The target is a ZliS lysozyme family protein.

Target sequence: MNNFDTAFLHLIGVEGEYTSGIDGDSKNDPGGETKYGICKRAYPAEDIPHMTLDRAKMIYKRDYWDLVKGDSLPSPLDSLVFDCAVNQGVDTAIKLLQKTLSVAQDGIVGADTMRKASEAGKEVCALYLADRAMRYTGTRNFDKFGRGWMKRLFVLAMEI

Starting binder sequence: MDELFRALRRGDDGSFDDLFDALDEIERRDPRLSRRLNRETAATIDALQAKGDPRFARWLNSPDGRRLLRRVRR

Predicted complex (target, then binder):
Amino acid sequence: MNNFDTAFLHLIGVEGEYTSGIDGDSKNDPGGETKYGICKRAYPAEDIPHMTLDRAKMIYKRDYWDLVKGDSLPSPLDSLVFDCAVNQGVDTAIKLLQKTLSVAQDGIVGADTMRKASEAGKEVCALYLADRAMRYTGTRNFDKFGRGWMKRLFVLAMEI
Amino acid sequence: MDELFRALRRGDDGSFDDLFDALDEIERRDPRLSRRLNRETAATIDALQAKGDPRFARWLNSPDGRRLLRRVRR
């Protein structure tokens, strides 16, 4: 199983709400139909009720993993940056990586970013998660939603 | 390990109970893996504490934070 395959399986477990096929959860419906974390609002041309796992995997690779240059990042940093991209946006995930690596935060995974990332060990991975957590504590909603955000963060930390 | 990711199901209130149940099961079945998980968790806590953020300090004093700290200090 390659690095993306592993990261995708972990992401599916971390999303929590892509148990899927249940669009009509009457409690809320802001994204419309959702399966595997792929919602109709973001992907109006997709056939959400019949979404296969393979199709969802292709979407996550195309729109997240490849955009953060996941194939060029060492493990497990690749998985951490991918998770951040899915949950907070690709640009955010890249700039956060650049902050952690102490390079220019221009949102472009270029040669300087790749070179510093190739030297990254477990300590850099822990710092990436810490920098990600600081975004949570900096929001005004941390007291309400921070419990779930911290839970996710520490599950990711345990996989380093 | 799939037990850890199951604990992250959306729709709950973010309770750590499922996560701690999974960690207890791992500790029973594979103590060596359990010690590794504790080390990585401690490293992340250390990195966060170095940031000096009072909101994180307050979270560590919550029931979830205290329970996590007790686990990783063993």

All structures and outcomes here come from computer prediction, so real binding may differ.

## Lys51

What happens when binder lysine 51 changes to methionine? The modelled interface deteriorates sharply. Lys51 forms a salt bridge with target Asp131 and rests against Met134, whereas the mutant has no reliable placement. Methionine is similarly long but uncharged, which suggests that the charge pairing matters.

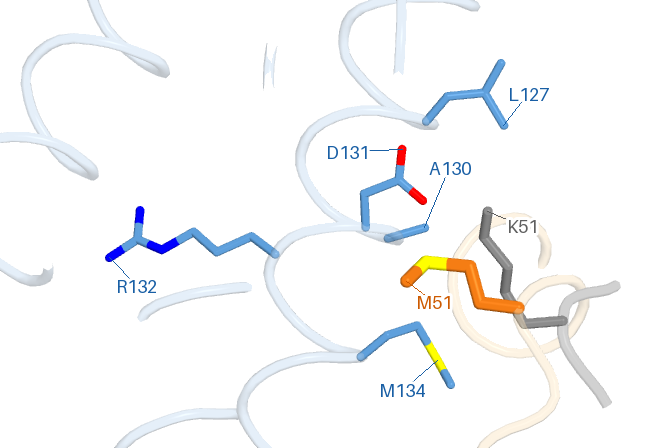
Lysine 51 (gray) to methionine (orange), overlaid on the parent pose near target Asp131 and Met134 (blue). In every panel, a dashed line is a polar contact in that particular model; some don't hold up in repeat predictions, and the text doesn't count them.

## Glu40

How does the binder fare with glutamate 40 to aspartate? It underperforms in silico. Glu40 pairs with target Lys122 and touches Ile160, but the mutant cannot be placed with confidence. The shorter acid may struggle to reach the lysine.

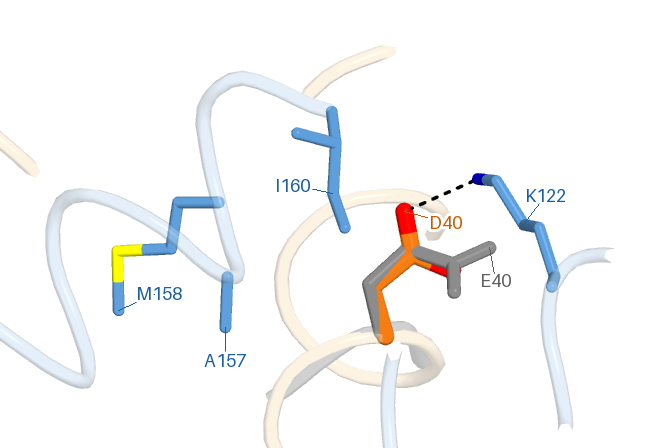
Glutamate 40 to aspartate, with target Lys122 and Ile160.

## Asp13

What follows from aspartate 13 to phenylalanine in a binder loop? The substitution is predicted to impair binding severely. Asp13 only grazes target Arg147, yet the mutant has no dependable binding position. So faint a contact does not explain the loss.

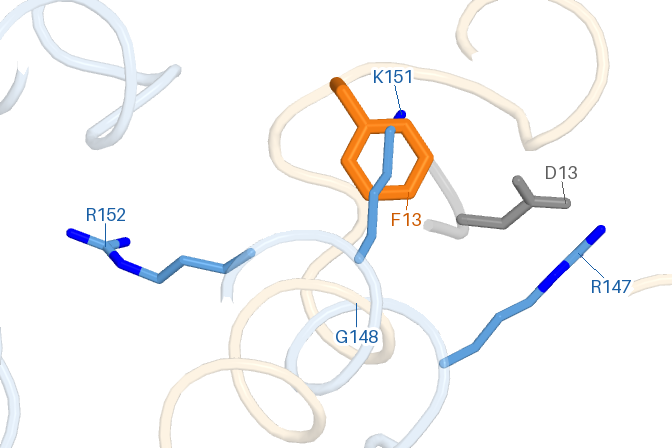
Aspartate 13 to phenylalanine, overlaid on the parent pose near target Arg147 and Lys151.

## Phe5

What does phenylalanine 5 to leucine do in the binder's first helix? The mutant underperforms badly in silico. Phe5 lies against target His10, Val155 and Glu159, and with leucine the docking becomes uncertain. A broad aromatic ring probably covers this patch better than a smaller, branched group.

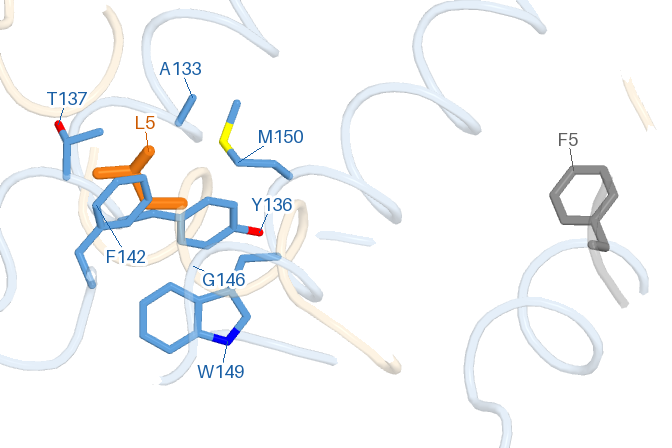
Phenylalanine 5 to leucine, overlaid on the parent pose, with target Tyr136, Phe142 and Trp149.

## Glu40 again

What is the effect of binder glutamate 40 to asparagine? The modelled interface improves greatly, and this mutant becomes the parent sequence. The salt bridge to target Lys122 becomes a hydrogen bond, and Asn40 both touches Met158 and Ile160 and hydrogen-bonds to their backbone. Binder Arg36 also no longer sits close to the like-charged Lys122. The gain plausibly comes from a neutral amide, able to donate and accept hydrogen bonds, gripping the end of the target chain.

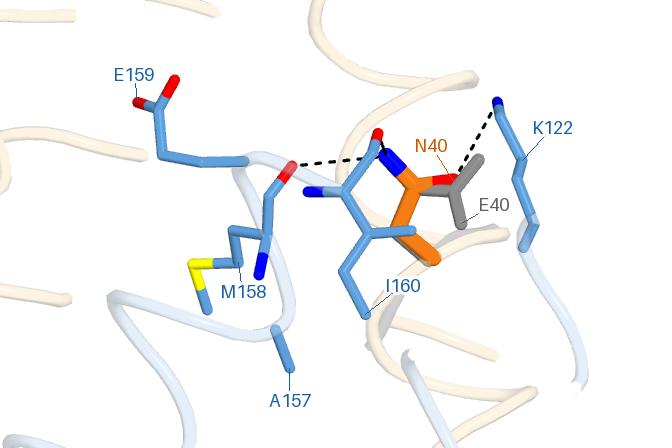
Glutamate 40 to asparagine, with target Lys122, Met158 and Ile160.

## Thr44

Does binder threonine 44 to serine make a difference? Predicted binding is about the same, and threonine stays. Thr44 presses on target Phe154 and Ala157, while serine, lacking the methyl group, only brushes them. Binder Leu48 gains contact with Phe154 as Ala47 loses target Leu127, so the shifts may balance.

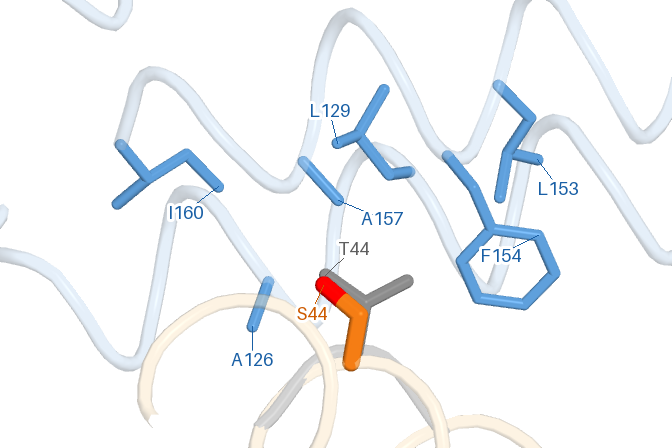
Threonine 44 to serine, with target Phe154 and Ala157.

## Asp64

What comes of aspartate 64 to glycine in the binder's last helix? The modelled interface deteriorates markedly. The salt bridge with target Arg147 disappears, glycine makes no lasting contact, and binder Phe16 loses target Arg147 and Met150. The missing charge and glycine's tendency to loosen helices could both contribute.

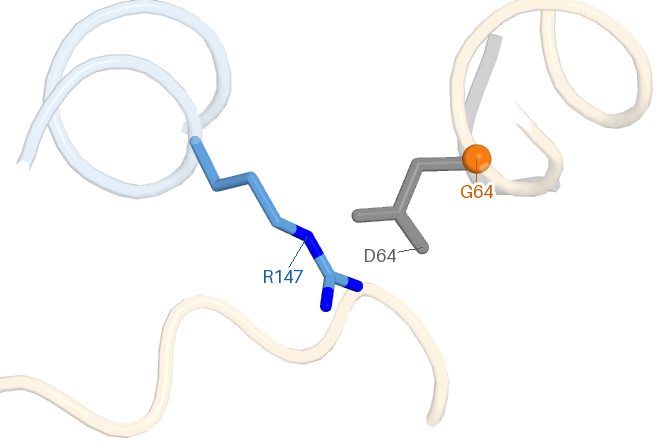
Aspartate 64 to glycine, with target Arg147.

## Leu8

How does binder leucine 8 to glutamine compare? It performs about equally in silico and is not kept. Leu8 lies against target Lys151, Arg152 and Val155, and glutamine trades Val155 for Val14. A site lined partly by long, charged side chains seems to accept either a greasy or a polar partner.

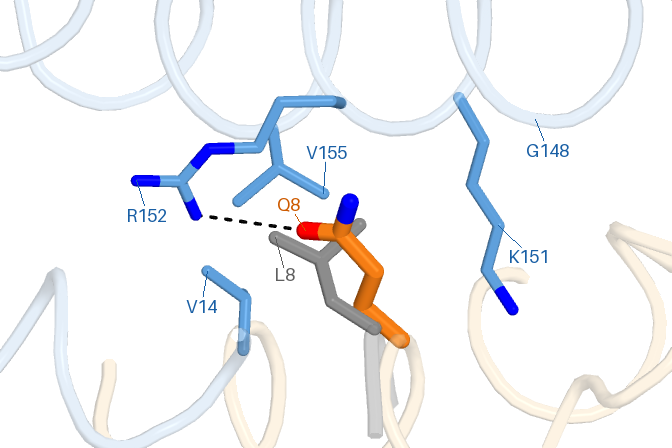
Leucine 8 to glutamine, with target Val14, Lys151, Arg152 and Val155.

## Leu48

What results from leucine 48 to alanine in the binder's third helix? The substitution is predicted to improve binding and joins Asn40 in the parent sequence. Leucine touches target Ala130 and Ala133, whereas alanine keeps only Ala130. Binder Phe56 now reaches Ala133, and Thr44 and Arg55 meet target Leu129 and Gly138, respectively. The smaller side chain may let its neighbors settle closer, outweighing lost hydrogen bonds to target Thr137 and binder Phe16's lost contact with target Arg147.

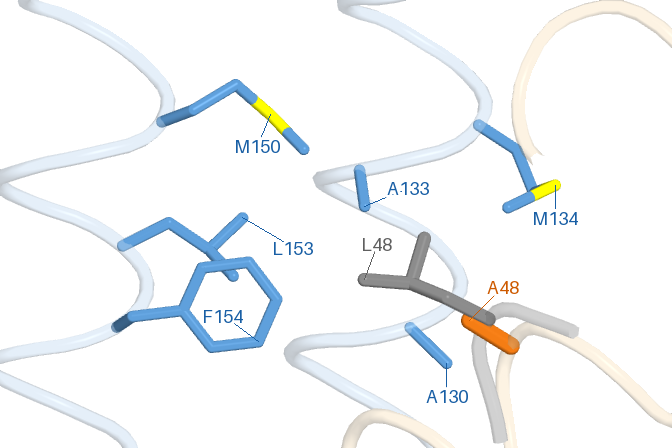
Leucine 48 to alanine, with target Ala130, Ala133 and Phe154.

## Asn40

What happens with binder asparagine 40 to aspartate? The mutant falls far short of the parent sequence in silico. Asn40 hydrogen-bonds to the backbone of target Met158 and Ile160, while the mutant has no convincing placement. Aspartate has nearly the same shape but cannot donate a side-chain hydrogen bond, and backbone oxygens may repel its charge.

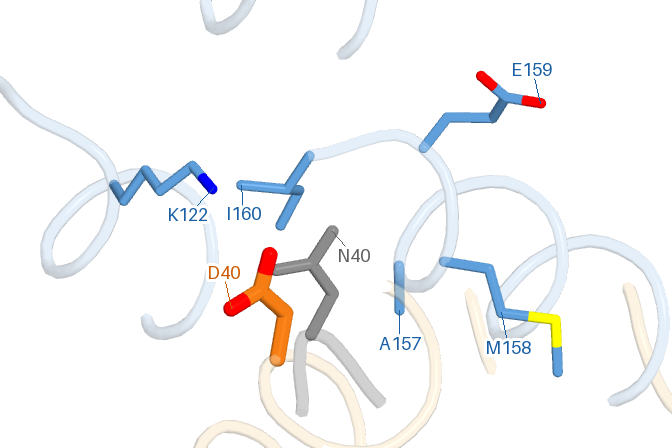
Asparagine 40 to aspartate, overlaid on the parent pose near target Met158 and Ile160.

## Leu68

How does leucine 68 to isoleucine play out in the binder's last helix? The modelled interface deteriorates. Both residues touch target Phe154, but binder Thr41 loses target Met158 and Thr44 loses Phe154. Leucine's particular shape may help hold the neighboring helix against the target.

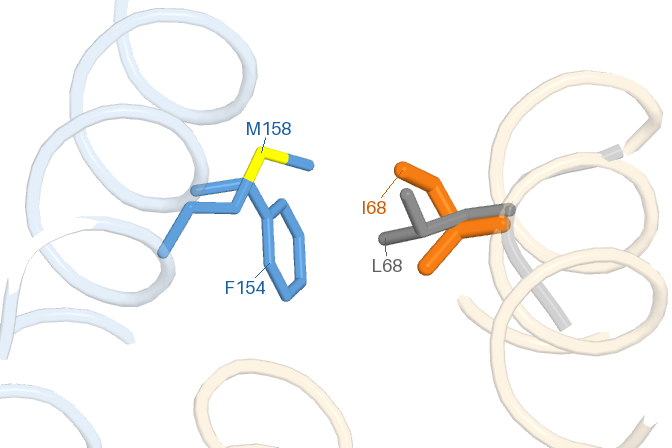
Leucine 68 to isoleucine, with target Phe154 and Met158.

## Phe5 again

What does binder phenylalanine 5 to tyrosine change? Predicted binding holds roughly steady, and phenylalanine remains. Tyrosine keeps target His10, Val155 and Glu159, though it loses Leu156. Together with the leucine result, this points to the aromatic ring as the useful feature.

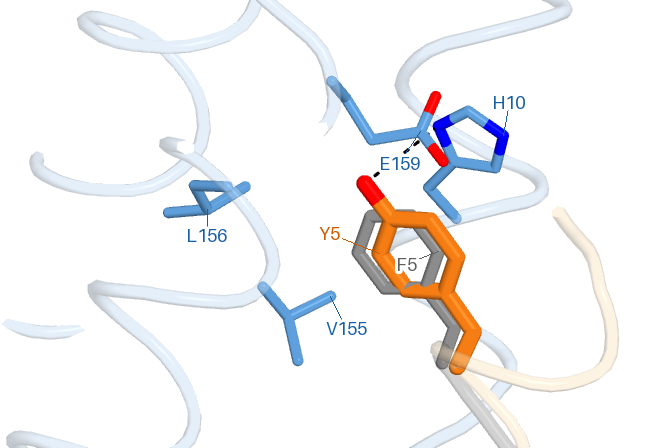
Phenylalanine 5 to tyrosine, with target His10, Val155 and Glu159.

## Arg10

Does arginine 10 to lysine in a binder loop matter? The modelled interface is essentially unchanged, so arginine stays. Arg10 has no persistent target contact, and lysine merely skims target Glu15. Keeping the same charge at a peripheral position probably disturbs little.

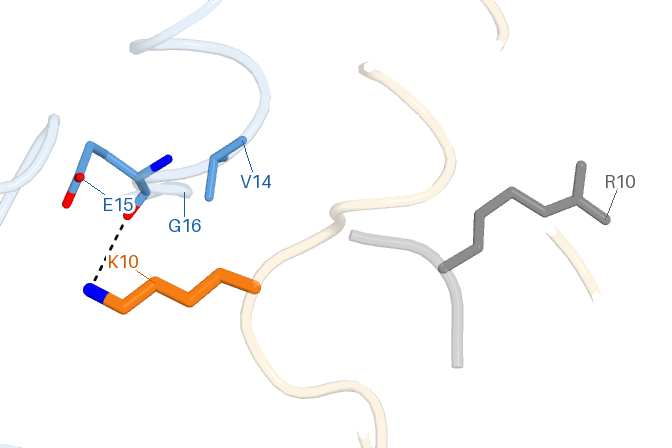
Arginine 10 to lysine near target Glu15, with the parent binder overlaid on the mutant pose.

## Ser15

What is the result of binder serine 15 to glutamate? The substitution is predicted to impair binding. Ser15 makes a backbone hydrogen bond with target Lys151, which glutamate hardly touches despite its opposite charge. The binder's first helix appears to shift: Arg9 gains target His10 and a salt bridge to Glu159, but Leu4 loses target Met158, and Phe5 loses His10 and Val155.

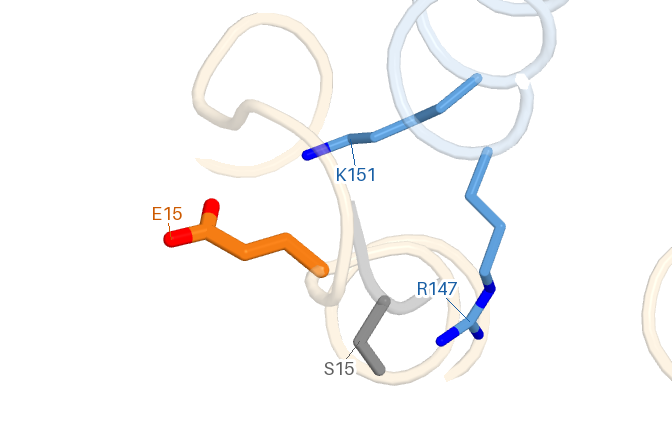
Serine 15 to glutamate, with target Arg147 and Lys151.

## Asp12

How about binder aspartate 12 to glutamate? The mutant is on a par with the parent sequence in silico and is not adopted. Although Asp12 pairs with target Lys151 in the starting design, neither acid holds a steady contact here. Binder Phe56 gains target Phe154, with no evident benefit.

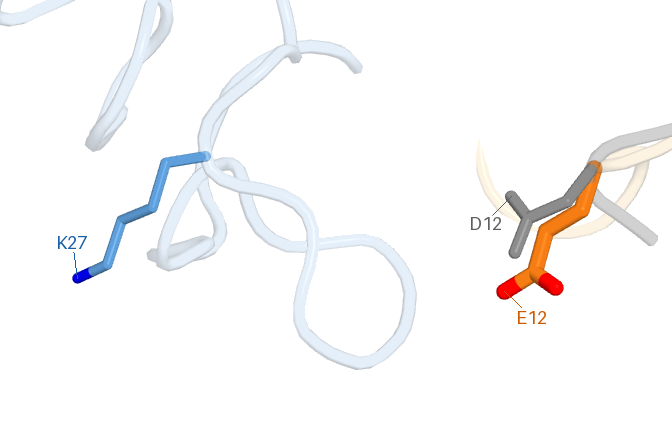
Aspartate 12 to glutamate, with target Lys27.

## Leu68 again

What does binder leucine 68 to alanine bring? The modelled interface deteriorates severely. Alanine still touches target Phe154, and binder Phe16 now does too, but Thr44 loses it, while binder Leu19 and Thr41 lose target Met158. With the isoleucine result, this suggests that both leucine's bulk and its shape support the surrounding contacts.

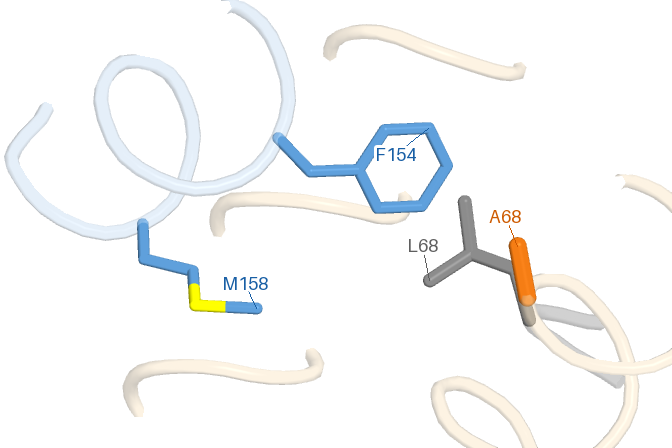
Leucine 68 to alanine, with target Phe154 and Met158.

## Phe56

What follows from phenylalanine 56 to valine in the binder's fourth helix? A large drop in binding is predicted. Phe56 nestles against target Ala133, Met134 and Met150, whereas valine has no stable contact and the binder sits differently. Valine is probably too short to fill this hydrophobic patch.

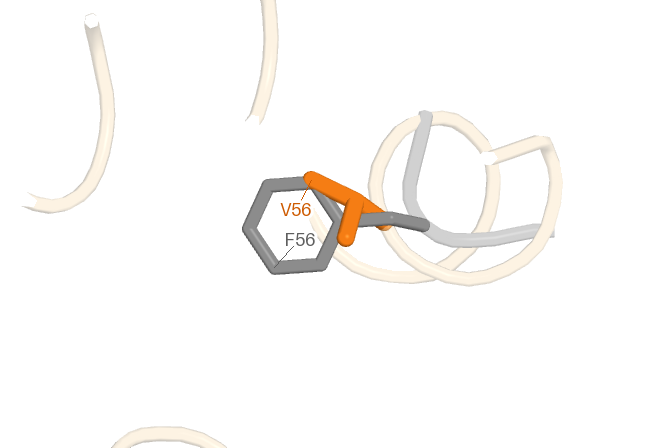
Phenylalanine 56 to valine, with the parent binder overlaid on the mutant pose and no target residue near enough to draw.

## Asn40 again

How does binder asparagine 40 to methionine fare? It underperforms in silico. Methionine touches target Met158 and Ile160 but lacks asparagine's hydrogen bonds to their backbone. Binder Arg36 again approaches target Lys122, and binder Leu19 loses Met158. Hydrophobic contact alone seems unable to replace the amide.

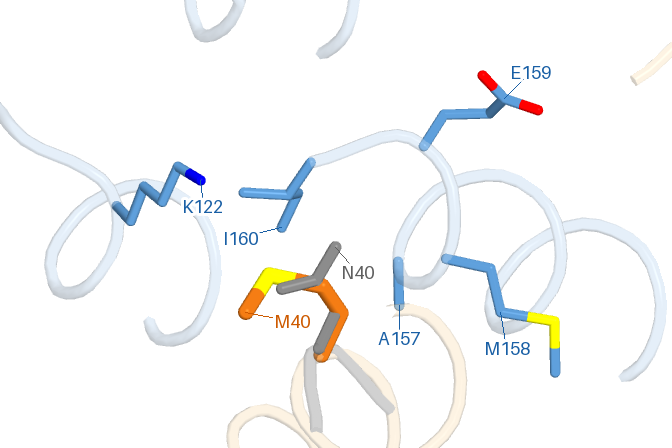
Asparagine 40 to methionine, with target Lys122, Met158 and Ile160.

## What the target wants

The best design combines glutamate 40 to asparagine with leucine 48 to alanine. It far outperforms the starting binder in silico, and its interface is modelled with confidence.

Final binder sequence: MDELFRALRRGDDGSFDDLFDALDEIERRDPRLSRRLNRNTAATIDAAQAKGDPRFARWLNSPDGRRLLRRVRR

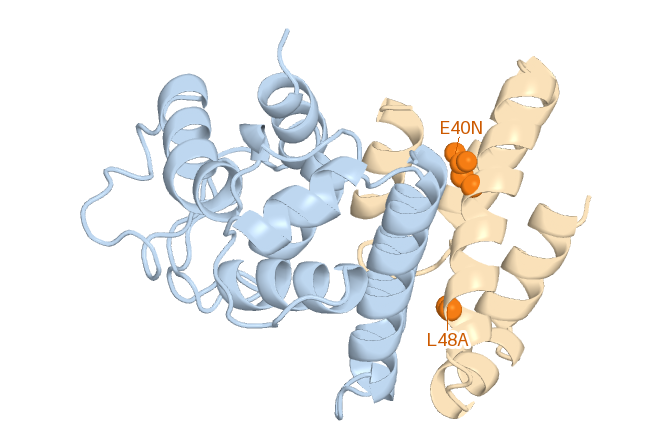
The final complex, with the target pale blue, the binder pale orange and the substituted side chains as orange spheres.

The predictions favor a hydrophobic center over target Met150, Phe154, Val155 and Met158. On the binder, this means an aromatic ring at position 5, bulky Phe56 and well-fitted Leu68, with a small alanine at position 48 facing target Ala130.

Around that center, they favor binder Asn40 for the backbone of target Met158 and Ile160, and binder Ser15 beside target Lys151. Binder Lys51 and Asp64 supply opposite charges for target Asp131 and Arg147. Binder positions 8, 10, 12 and 44 tolerate the substitutions tried.

The changes to avoid in the binder, according to the predictions, are shrinking residue 5, 56 or 68, putting isoleucine at 68, and removing the charge at 51 or 64. An acid or methionine at 40, phenylalanine at 13 and glutamate at 15 are also disfavored.